# Substitutions in a minibinder against an RCK domain

The target is the RCK C-terminal domain of sodium/sulfate cotransporter 1 from Chlamydomonas reinhardtii.

Target sequence: LPGNSSRYAKDLLLAVRVLPSSSVVKKKLKDSGLLQQNGFDVTAIYRNGQLIKISDPSIVLDGGDILYVSGELDVVEFVGEEYGL

Starting binder: SLRKLYESPIYQKFAKFVKENEGKSREELAEKVLKFLEEHFGKIEDLVELLYERFKKSEGNYENFGLELGFAQEMLEEQQ

Predicted complex (target, then binder):
């Protein structure tokens, strides 16, 4: 299990922070482009001490939000760099 | 990076916790893991629930789950 290609965790719960400069700030999650990224599955948003489960992709993203994302580390890092996360 | 998370306090605490409970049944370990999560993340009850579901989904890959704990704790600390 640990070792070869299995060290590329296939489905980790990761966390990324929305930078104030991010292109997704002030956009609805559904309009951000993030939901169209394969291997980048936004599970929840942590904001102001509360975890907000994703039941409505109309939620507007703010700078400082923490996104909990399920995916492979390399994919999440790549998408994060692309979107300013 | 992953290297930073292997050094995180919660990753190290979880790794020690797993070793101390080696040989226990899955059901007994799951109960103890829930207590571990409540101890470290219990102020955010929905996060405990999320992480517990991740533990069950991990199917014994404790290294990966420990890294997920590292991500969760690190991000919470950055908010403070």
């Amino acid at each position: 299990l640990p070792g070869n290609s299995s060290r590329y965790a296939k489905d980790l719960l990761l966390a990324v922070r929305v930078l104030p400069s991010s292109s997704v700030v002030k956009k609805k999650l559904k309009d951000s482009g993030l939901l169209q990224q394969n291997g980048f599955d936004v599970t929840a948003i942590y904001r102001n001490g509360q975890l907000i489960k994703i039941s409505d992709p109309s939620i507007v993203l703010d700078g400082g939000d923490i996104l909990y994302v399920s995916g492979e580390l390399d994919v999440v890092e790549f998408v994060g760099e692309e979107y300013g996360l | 990076s992953l290297r930073k998370l292997y050094e995180s306090p919660i990753y190290q605490k979880f790794a020690k916790f797993v070793k101390e409970n080696e040989g226990k049944s899955r059901e007994e370990l799951a109960e103890k893991v829930l207590k571990f999560l409540e101890e470290h993340f219990g102020k955010i009850e929905d996060l405990v629930e999320l992480l517990y579901e991740r533990f069950k989904k991990s199917e014994g890959n404790y290294e990966n789950f420990g890294l997920e704990l590292g991500f969760a704790q690190e991000m919470l600390e950055e908010q403070q």

All structures and outcomes here are computed rather than measured in an experiment.

## Design 1

The starting binder, our first baseline, receives K13E + E68D. Binder K13 has no steady contact, while E68 lies against target L12 and L13 and hydrogen-bonds to the latter's backbone.

Predicted affinity is lower, so the pair is dropped. The new placement is uncertain, but aspartate, one carbon shorter, may not reach that backbone.

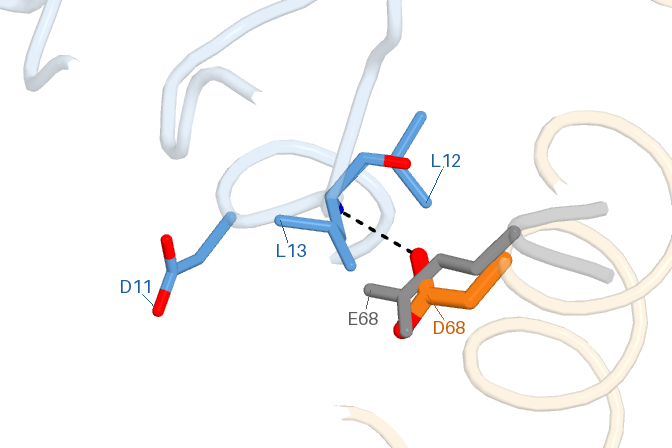
E68D beside target D11, L12 and L13, with the old side chain gray, the new one orange and target residues blue. Dashes in these pictures mark polar contacts in a single prediction; the text counts only contacts that most of the models share.

## Design 2

F71I + A72K + Q79Y alters helix 5. Binder F71 rests on target L14, A72 grazes target Y68, and Q79 meets target Y46 and I66 while hydrogen-bonding to the target's G64 backbone.

The set is expected to hurt and is not kept. No reliable arrangement emerges. Crowding a charged lysine against target Y68 is one possible cost.

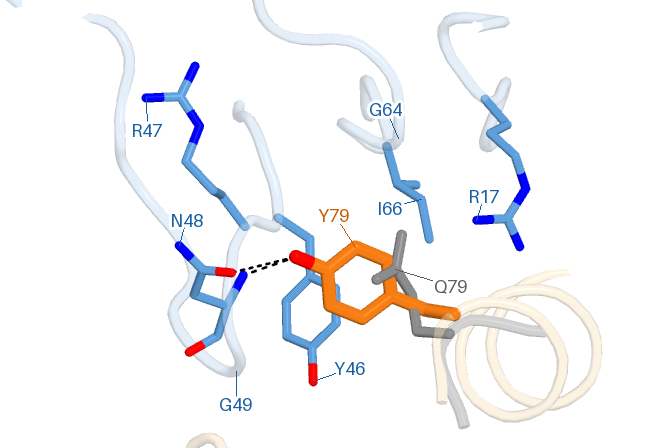
Q79Y near target Y46, G64 and I66.

## Design 3

In K57R + L76F, binder K57 has no lasting partner, and L76 leans on target Y46.

The modelled interaction gets weaker, and the baseline stands. The new contacts are unclear, though a rigid phenyl ring may fit less easily than leucine.

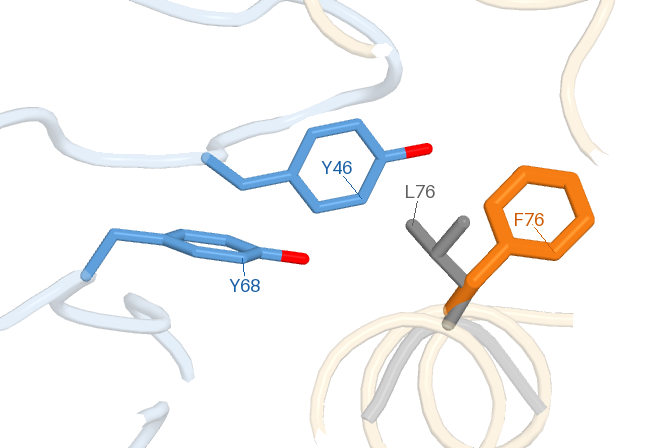
L76F with target Y46 and Y68.

## Design 4

L47Y + M75L replaces two hydrophobic residues: L47 touches target Y68, and M75 covers target A15 and I66.

This design is less likely to bind, by the model, and is set aside. With no dependable pose, we cannot tell whether tyrosine's bulk or leucine's branching matters.

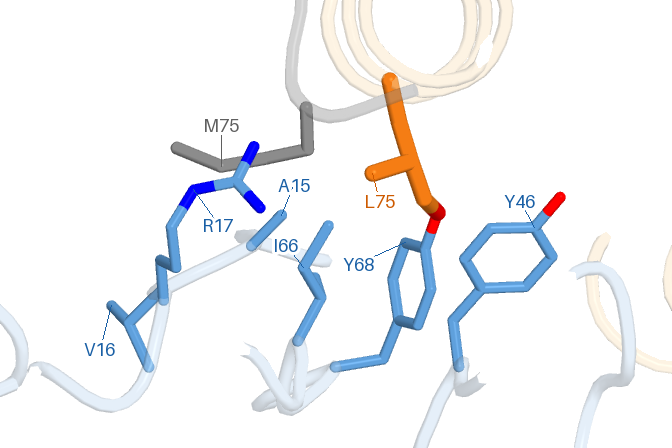
M75L among target A15, R17 and I66.

## Design 5

Next comes E7Q + D46G + R54H. Binder E7 has no steady contact, and D46 touches target L51 and K53. Binder R54 lies on target L13 and holds target D11 through a salt bridge and a hydrogen bond to its backbone.

Predicted affinity is probably lower, so nothing carries forward. The binding geometry is unresolved. Glycine might loosen helix 4, but its effect is not isolated.

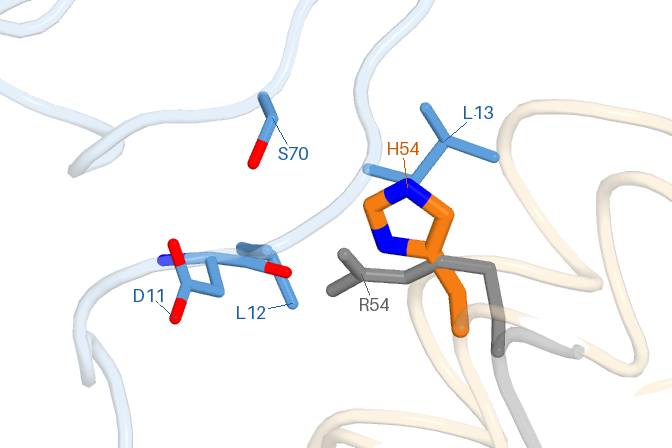
R54H beside target D11, L12 and L13.

## Design 6

R54E + E68A + A72I changes the binder residues that hydrogen-bond to the backbone of target D11 and L13, along with the alanine near target Y68.

The combination is predicted to destabilize the complex greatly and is discarded. The model cannot place it reliably. Plausibly, binder E54 repels target D11, while alanine cannot replace glutamate's hydrogen bond.

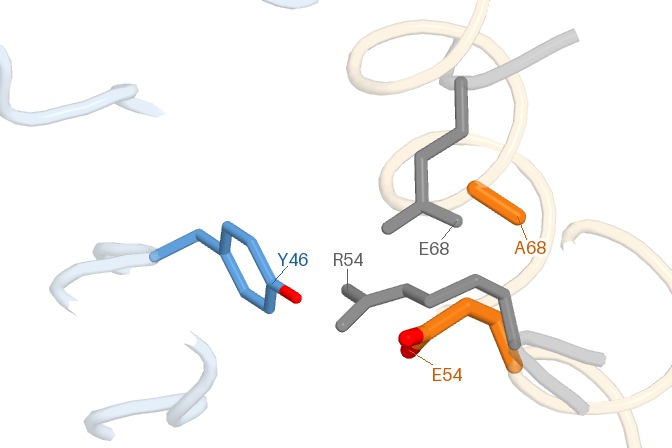
R54E + E68A with target Y46, the old binder superimposed on the new pose.

## Design 7

R54K + N64I exchanges the arginine paired with target D11 and the asparagine resting on target L12.

The modelled interaction probably gets weaker, and the baseline stays. No trustworthy contacts are available. Lysine keeps the charge but may not reproduce arginine's hydrogen bonding, and isoleucine could also contribute.

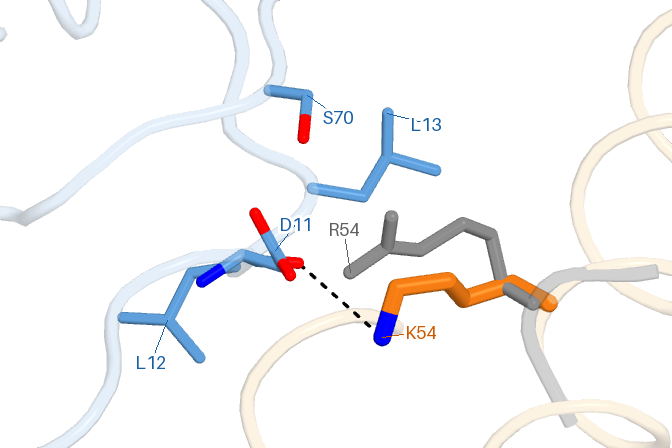
R54K near target D11, L12 and L13.

## Design 8

R54F + N64L + A72W + M75Y spans helices 4 and 5. Binder R54 and N64 contact the target stretch from D11 to L13, A72 brushes target Y68, and M75 meets target A15 and I66.

These substitutions are expected to hurt, and none is retained. The pose is uncertain, but three added aromatic side chains may overcrowd the interface.

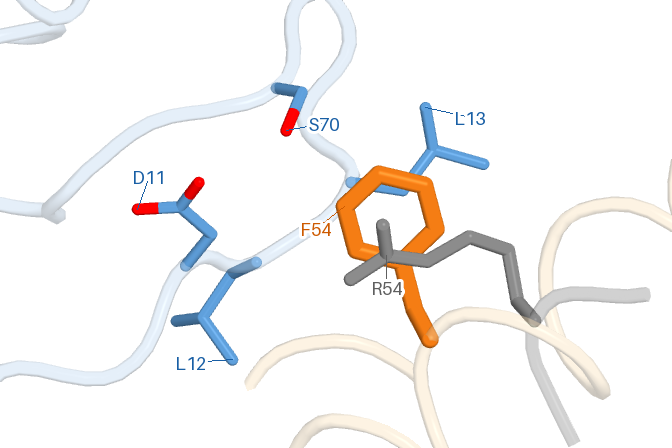
R54F alongside target D11, L12 and L13.

## Design 9

D46W + N64I + F71Y replaces residues that touch, respectively, target L51 and K53, target L12, and target L14.

Predicted affinity is much lower, leaving the baseline in place. The model finds no convincing placement, so contacts cannot explain the loss.

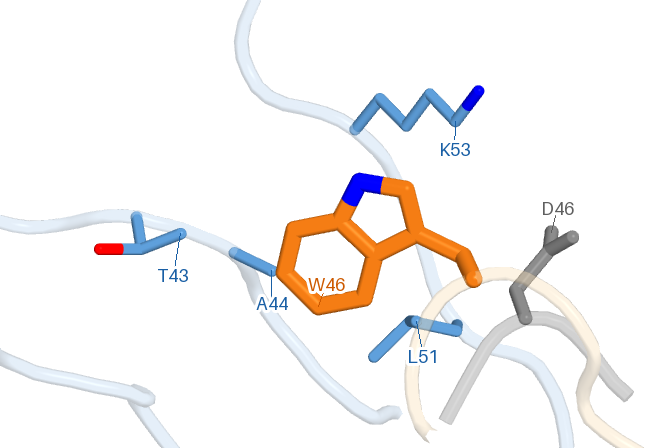
D46W near target T43, A44, L51 and K53.

## Design 10

R54H + F71N replaces the arginine bridging to target D11 and the phenylalanine on target L14.

The pair is predicted to stabilize the complex and becomes the baseline. Binder H54 lies against target L12 and L13, while N71 touches target A15 and hydrogen-bonds to its backbone. A small amide suits an exposed strand backbone, which may explain the gain, although neither substitution is tested alone. R54H also appears in design 5, a reminder that a group's outcome need not apply to each member.

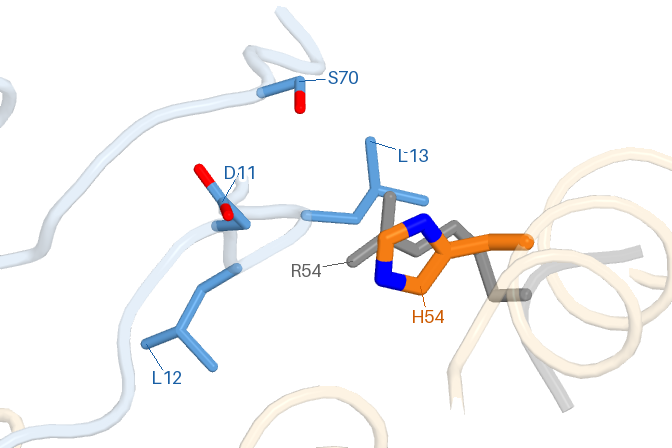
R54H with target D11, L12, L13 and S70.

## Design 11

The new baseline receives I44H + E49D + Q73H + E74Q. Binder I44, in a loop, touches target Y46, and E49 forms a salt bridge with target K53. Binder Q73 and E74 have no steady contacts.

The modelled interaction gets stronger, and all four carry forward. Binder H44 keeps the contact with target Y46 and adds a hydrogen bond, while the other three have no lasting partners. The pose shifts, bringing binder A72 against target Y68. These gains may outweigh the lost salt bridge.

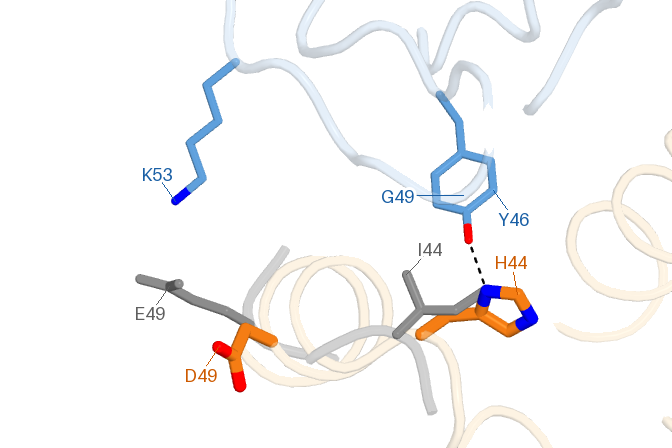
I44H + E49D near target Y46, G49 and K53.

## Design 12

S1D + H44N changes the terminal serine, which just reaches target E77, and the histidine bonded to target Y46.

By the model, this design is far less likely to bind, and it is dropped. Binder D1 has no steady contact. Binder N44 still touches target Y46 but hydrogen-bonds to the target's G49 backbone instead. In the shifted pose, binder H54 gains contacts along target D11 to L13, so new contacts alone guarantee nothing. An acid near target E77 may be unfavorable.

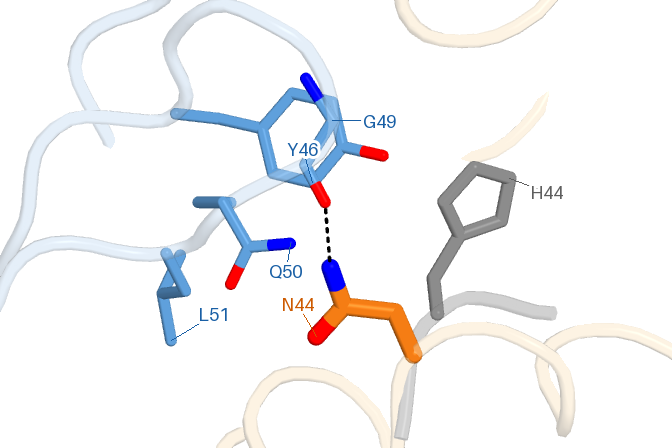
H44N beside target Y46, G49, Q50 and L51.

## Design 13

H44F + L69I again replaces the histidine on target Y46, together with a helix 5 leucine that has no regular target contact.

Predicted affinity is lower, so design 11 remains the baseline. Binder F44 touches target Y46 without a hydrogen bond. As the pose moves, binder N64 bonds to the target's A9 backbone, but A72 leaves target Y68 and M75 leaves target I66. The larger ring may disturb neighboring packing.

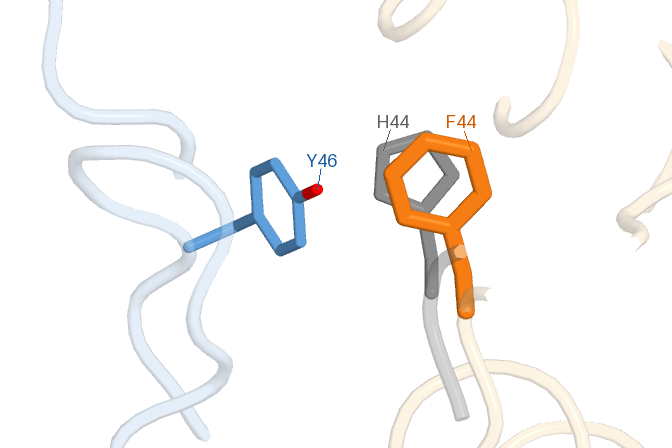
H44F next to target Y46.

## Design 14

M75V + Q79L alters the end of helix 5. In the baseline, M75 covers target A15 and I66 and makes a backbone hydrogen bond to target R17, while Q79 touches target Y46 and I66.

The pair is expected to help and is adopted. Binder V75 retains both packing partners, and L79 lies against target R17 and I66. A shift brings binder L2 onto target E77 and N71 onto target L14. Compact aliphatic groups probably suit this patch, where even arginine offers a nonpolar stem.

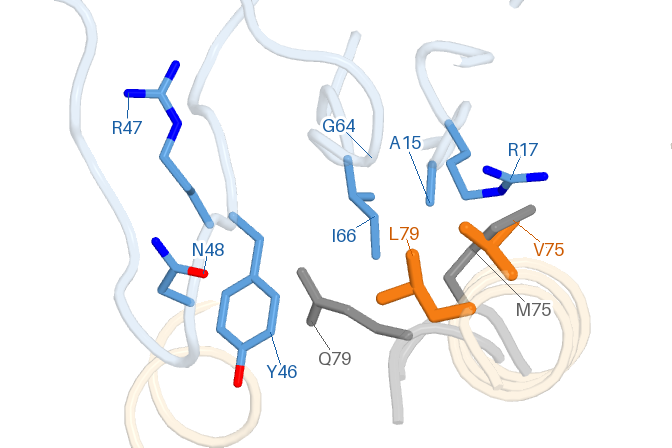
M75V + Q79L among target A15, R17, Y46 and I66.

## Design 15

In H44T + L50F + N64S, the outgoing H44 bonds to target Y46, and L50 sits among target L13, L51 and Y68. Binder N64 touches target L12 and bonds to the target's A9 backbone.

Predicted affinity is higher, making this the baseline. Binder F50 keeps leucine's partners and also reaches target A44, suggesting that it fills the hydrophobic site better. Binder T44 touches target Y46 without the hydrogen bond, and S64 bonds to target Y8.

Elsewhere, the binder's S1 backbone bonds to target E77, L2 moves from that residue to target Y8, and L5 meets target L73, while N71 stops packing against target A15. The credit may be shared.

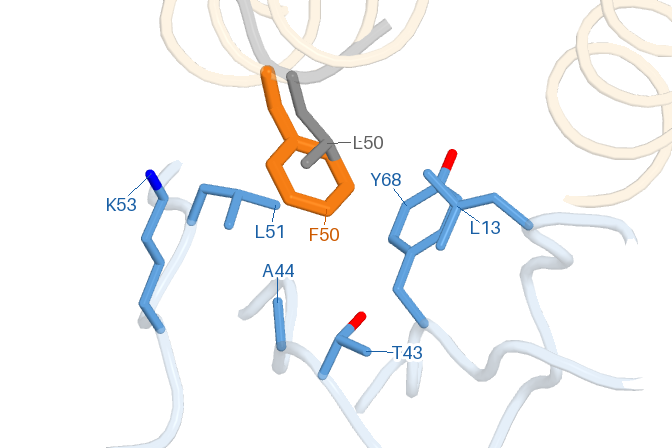
L50F among target L13, A44, L51 and Y68.

## Design 16

L47M + F50I + L67R + V75I changes four nonpolar residues. Binder L47 touches target Y68, F50 fills the adjoining site, L67 rests on target Y8, and V75 covers target A15 and I66.

The modelled interaction gets much weaker, and the set is rejected. No reliable pose remains. Losing the ring at binder position 50 and adding charge at 67 are both plausible causes.

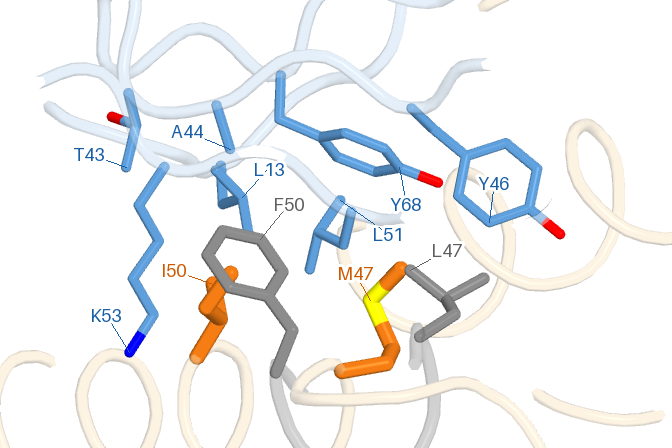
L47M + F50I near target L13, A44, L51 and Y68.

## Design 17

L2D + F50L replaces the helix 1 leucine on target Y8 and L73 and the phenylalanine reaching target A44.

This is predicted to destabilize the complex substantially, so the baseline holds. Binder L50 falls short of target A44, and D2 sits near the like-charged target E81. The shifted binder gains contacts through S1 and R3 but loses those from S1 to target E77 and L5 to target L73, plus D46's hydrogen bond to target L51. Repulsion and poorer packing may both contribute.

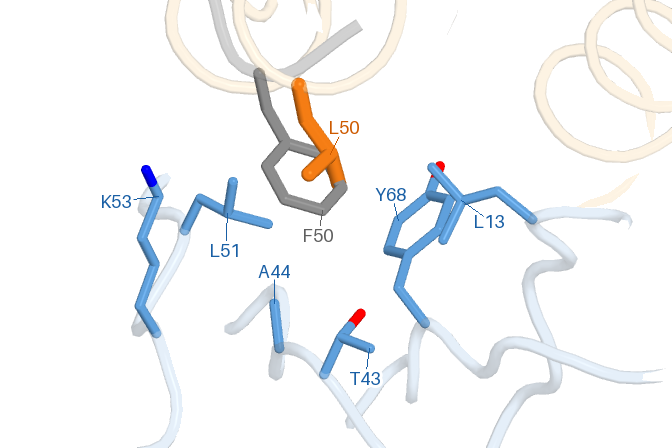
F50L with target L13, A44, L51 and Y68.

## Design 18

F50L + N71F restores two starting residues. Binder F50 contacts target L13, A44, L51 and Y68, while N71 touches target L14 and bonds to the target's A15 backbone.

The pair is expected to hurt considerably and is not kept. The placement is uncertain, but leucine fills less space and phenylalanine cannot make asparagine's side-chain hydrogen bond, so either could matter.

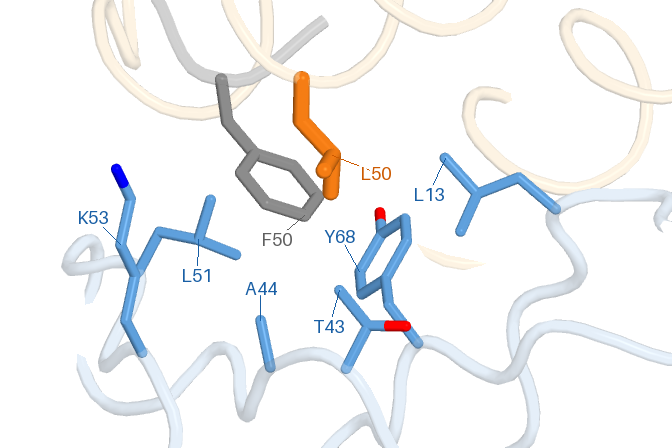
F50L beside target L13, A44, L51 and Y68.

## Design 19

S1G + D46H changes the serine whose backbone bonds to target E77 and the aspartate that touches target L51 and bonds to its backbone.

Predicted affinity is essentially unchanged, and the baseline is retained. Binder G1 preserves the backbone bond, which needs no side chain. Binder H46 touches and hydrogen-bonds to target Q50, and N71 regains packing against target A15, apparently an even trade.

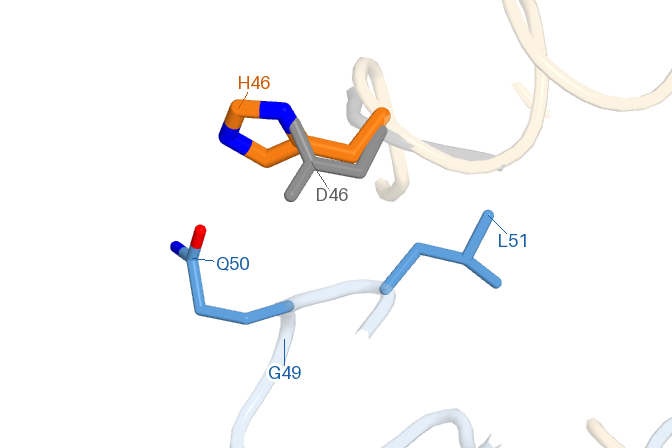
D46H near target G49, Q50 and L51.

## What the target wants from a binder

Design 15 is the best overall, with far higher predicted affinity than the start. It carries I44T + E49D + L50F + R54H + N64S + F71N + Q73H + E74Q + M75V + Q79L.

Final binder: SLRKLYESPIYQKFAKFVKENEGKSREELAEKVLKFLEEHFGKTEDLVDFLYEHFKKSEGNYESFGLELGNAHQVLEELQ

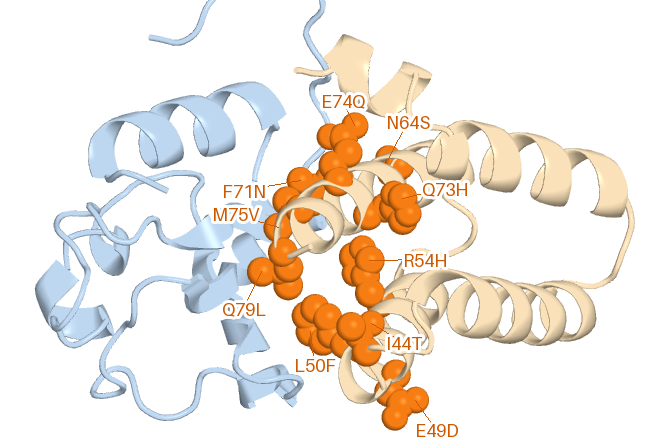
The final complex, with the target pale blue, the binder pale orange and side chains that differ from the start as orange spheres.

The predictions favor hydrophobic cover over the target's strands: phenylalanine at binder position 50 against target L13, A44, L51 and Y68, supported by leucines at binder positions 47 and 76. Compact aliphatic residues at 75 and 79 suit target I66, while binder leucines 2, 5 and 67 cover target Y8 and L73.

Around this core, they favor hydrogen bonds to the strand backbone, from binder E68 to target L13 and from binder N71 to target A15. Histidine at binder position 54, serine at 64 and threonine or histidine at 44 fit the rim, and the starting salt bridges appear dispensable.

The predictions argue against acids at binder positions 1 and 2, positive charge at 67, large side chains at 72, and shorter ones at 50 or 68. Because every design combines substitutions, each of these preferences remains an inference.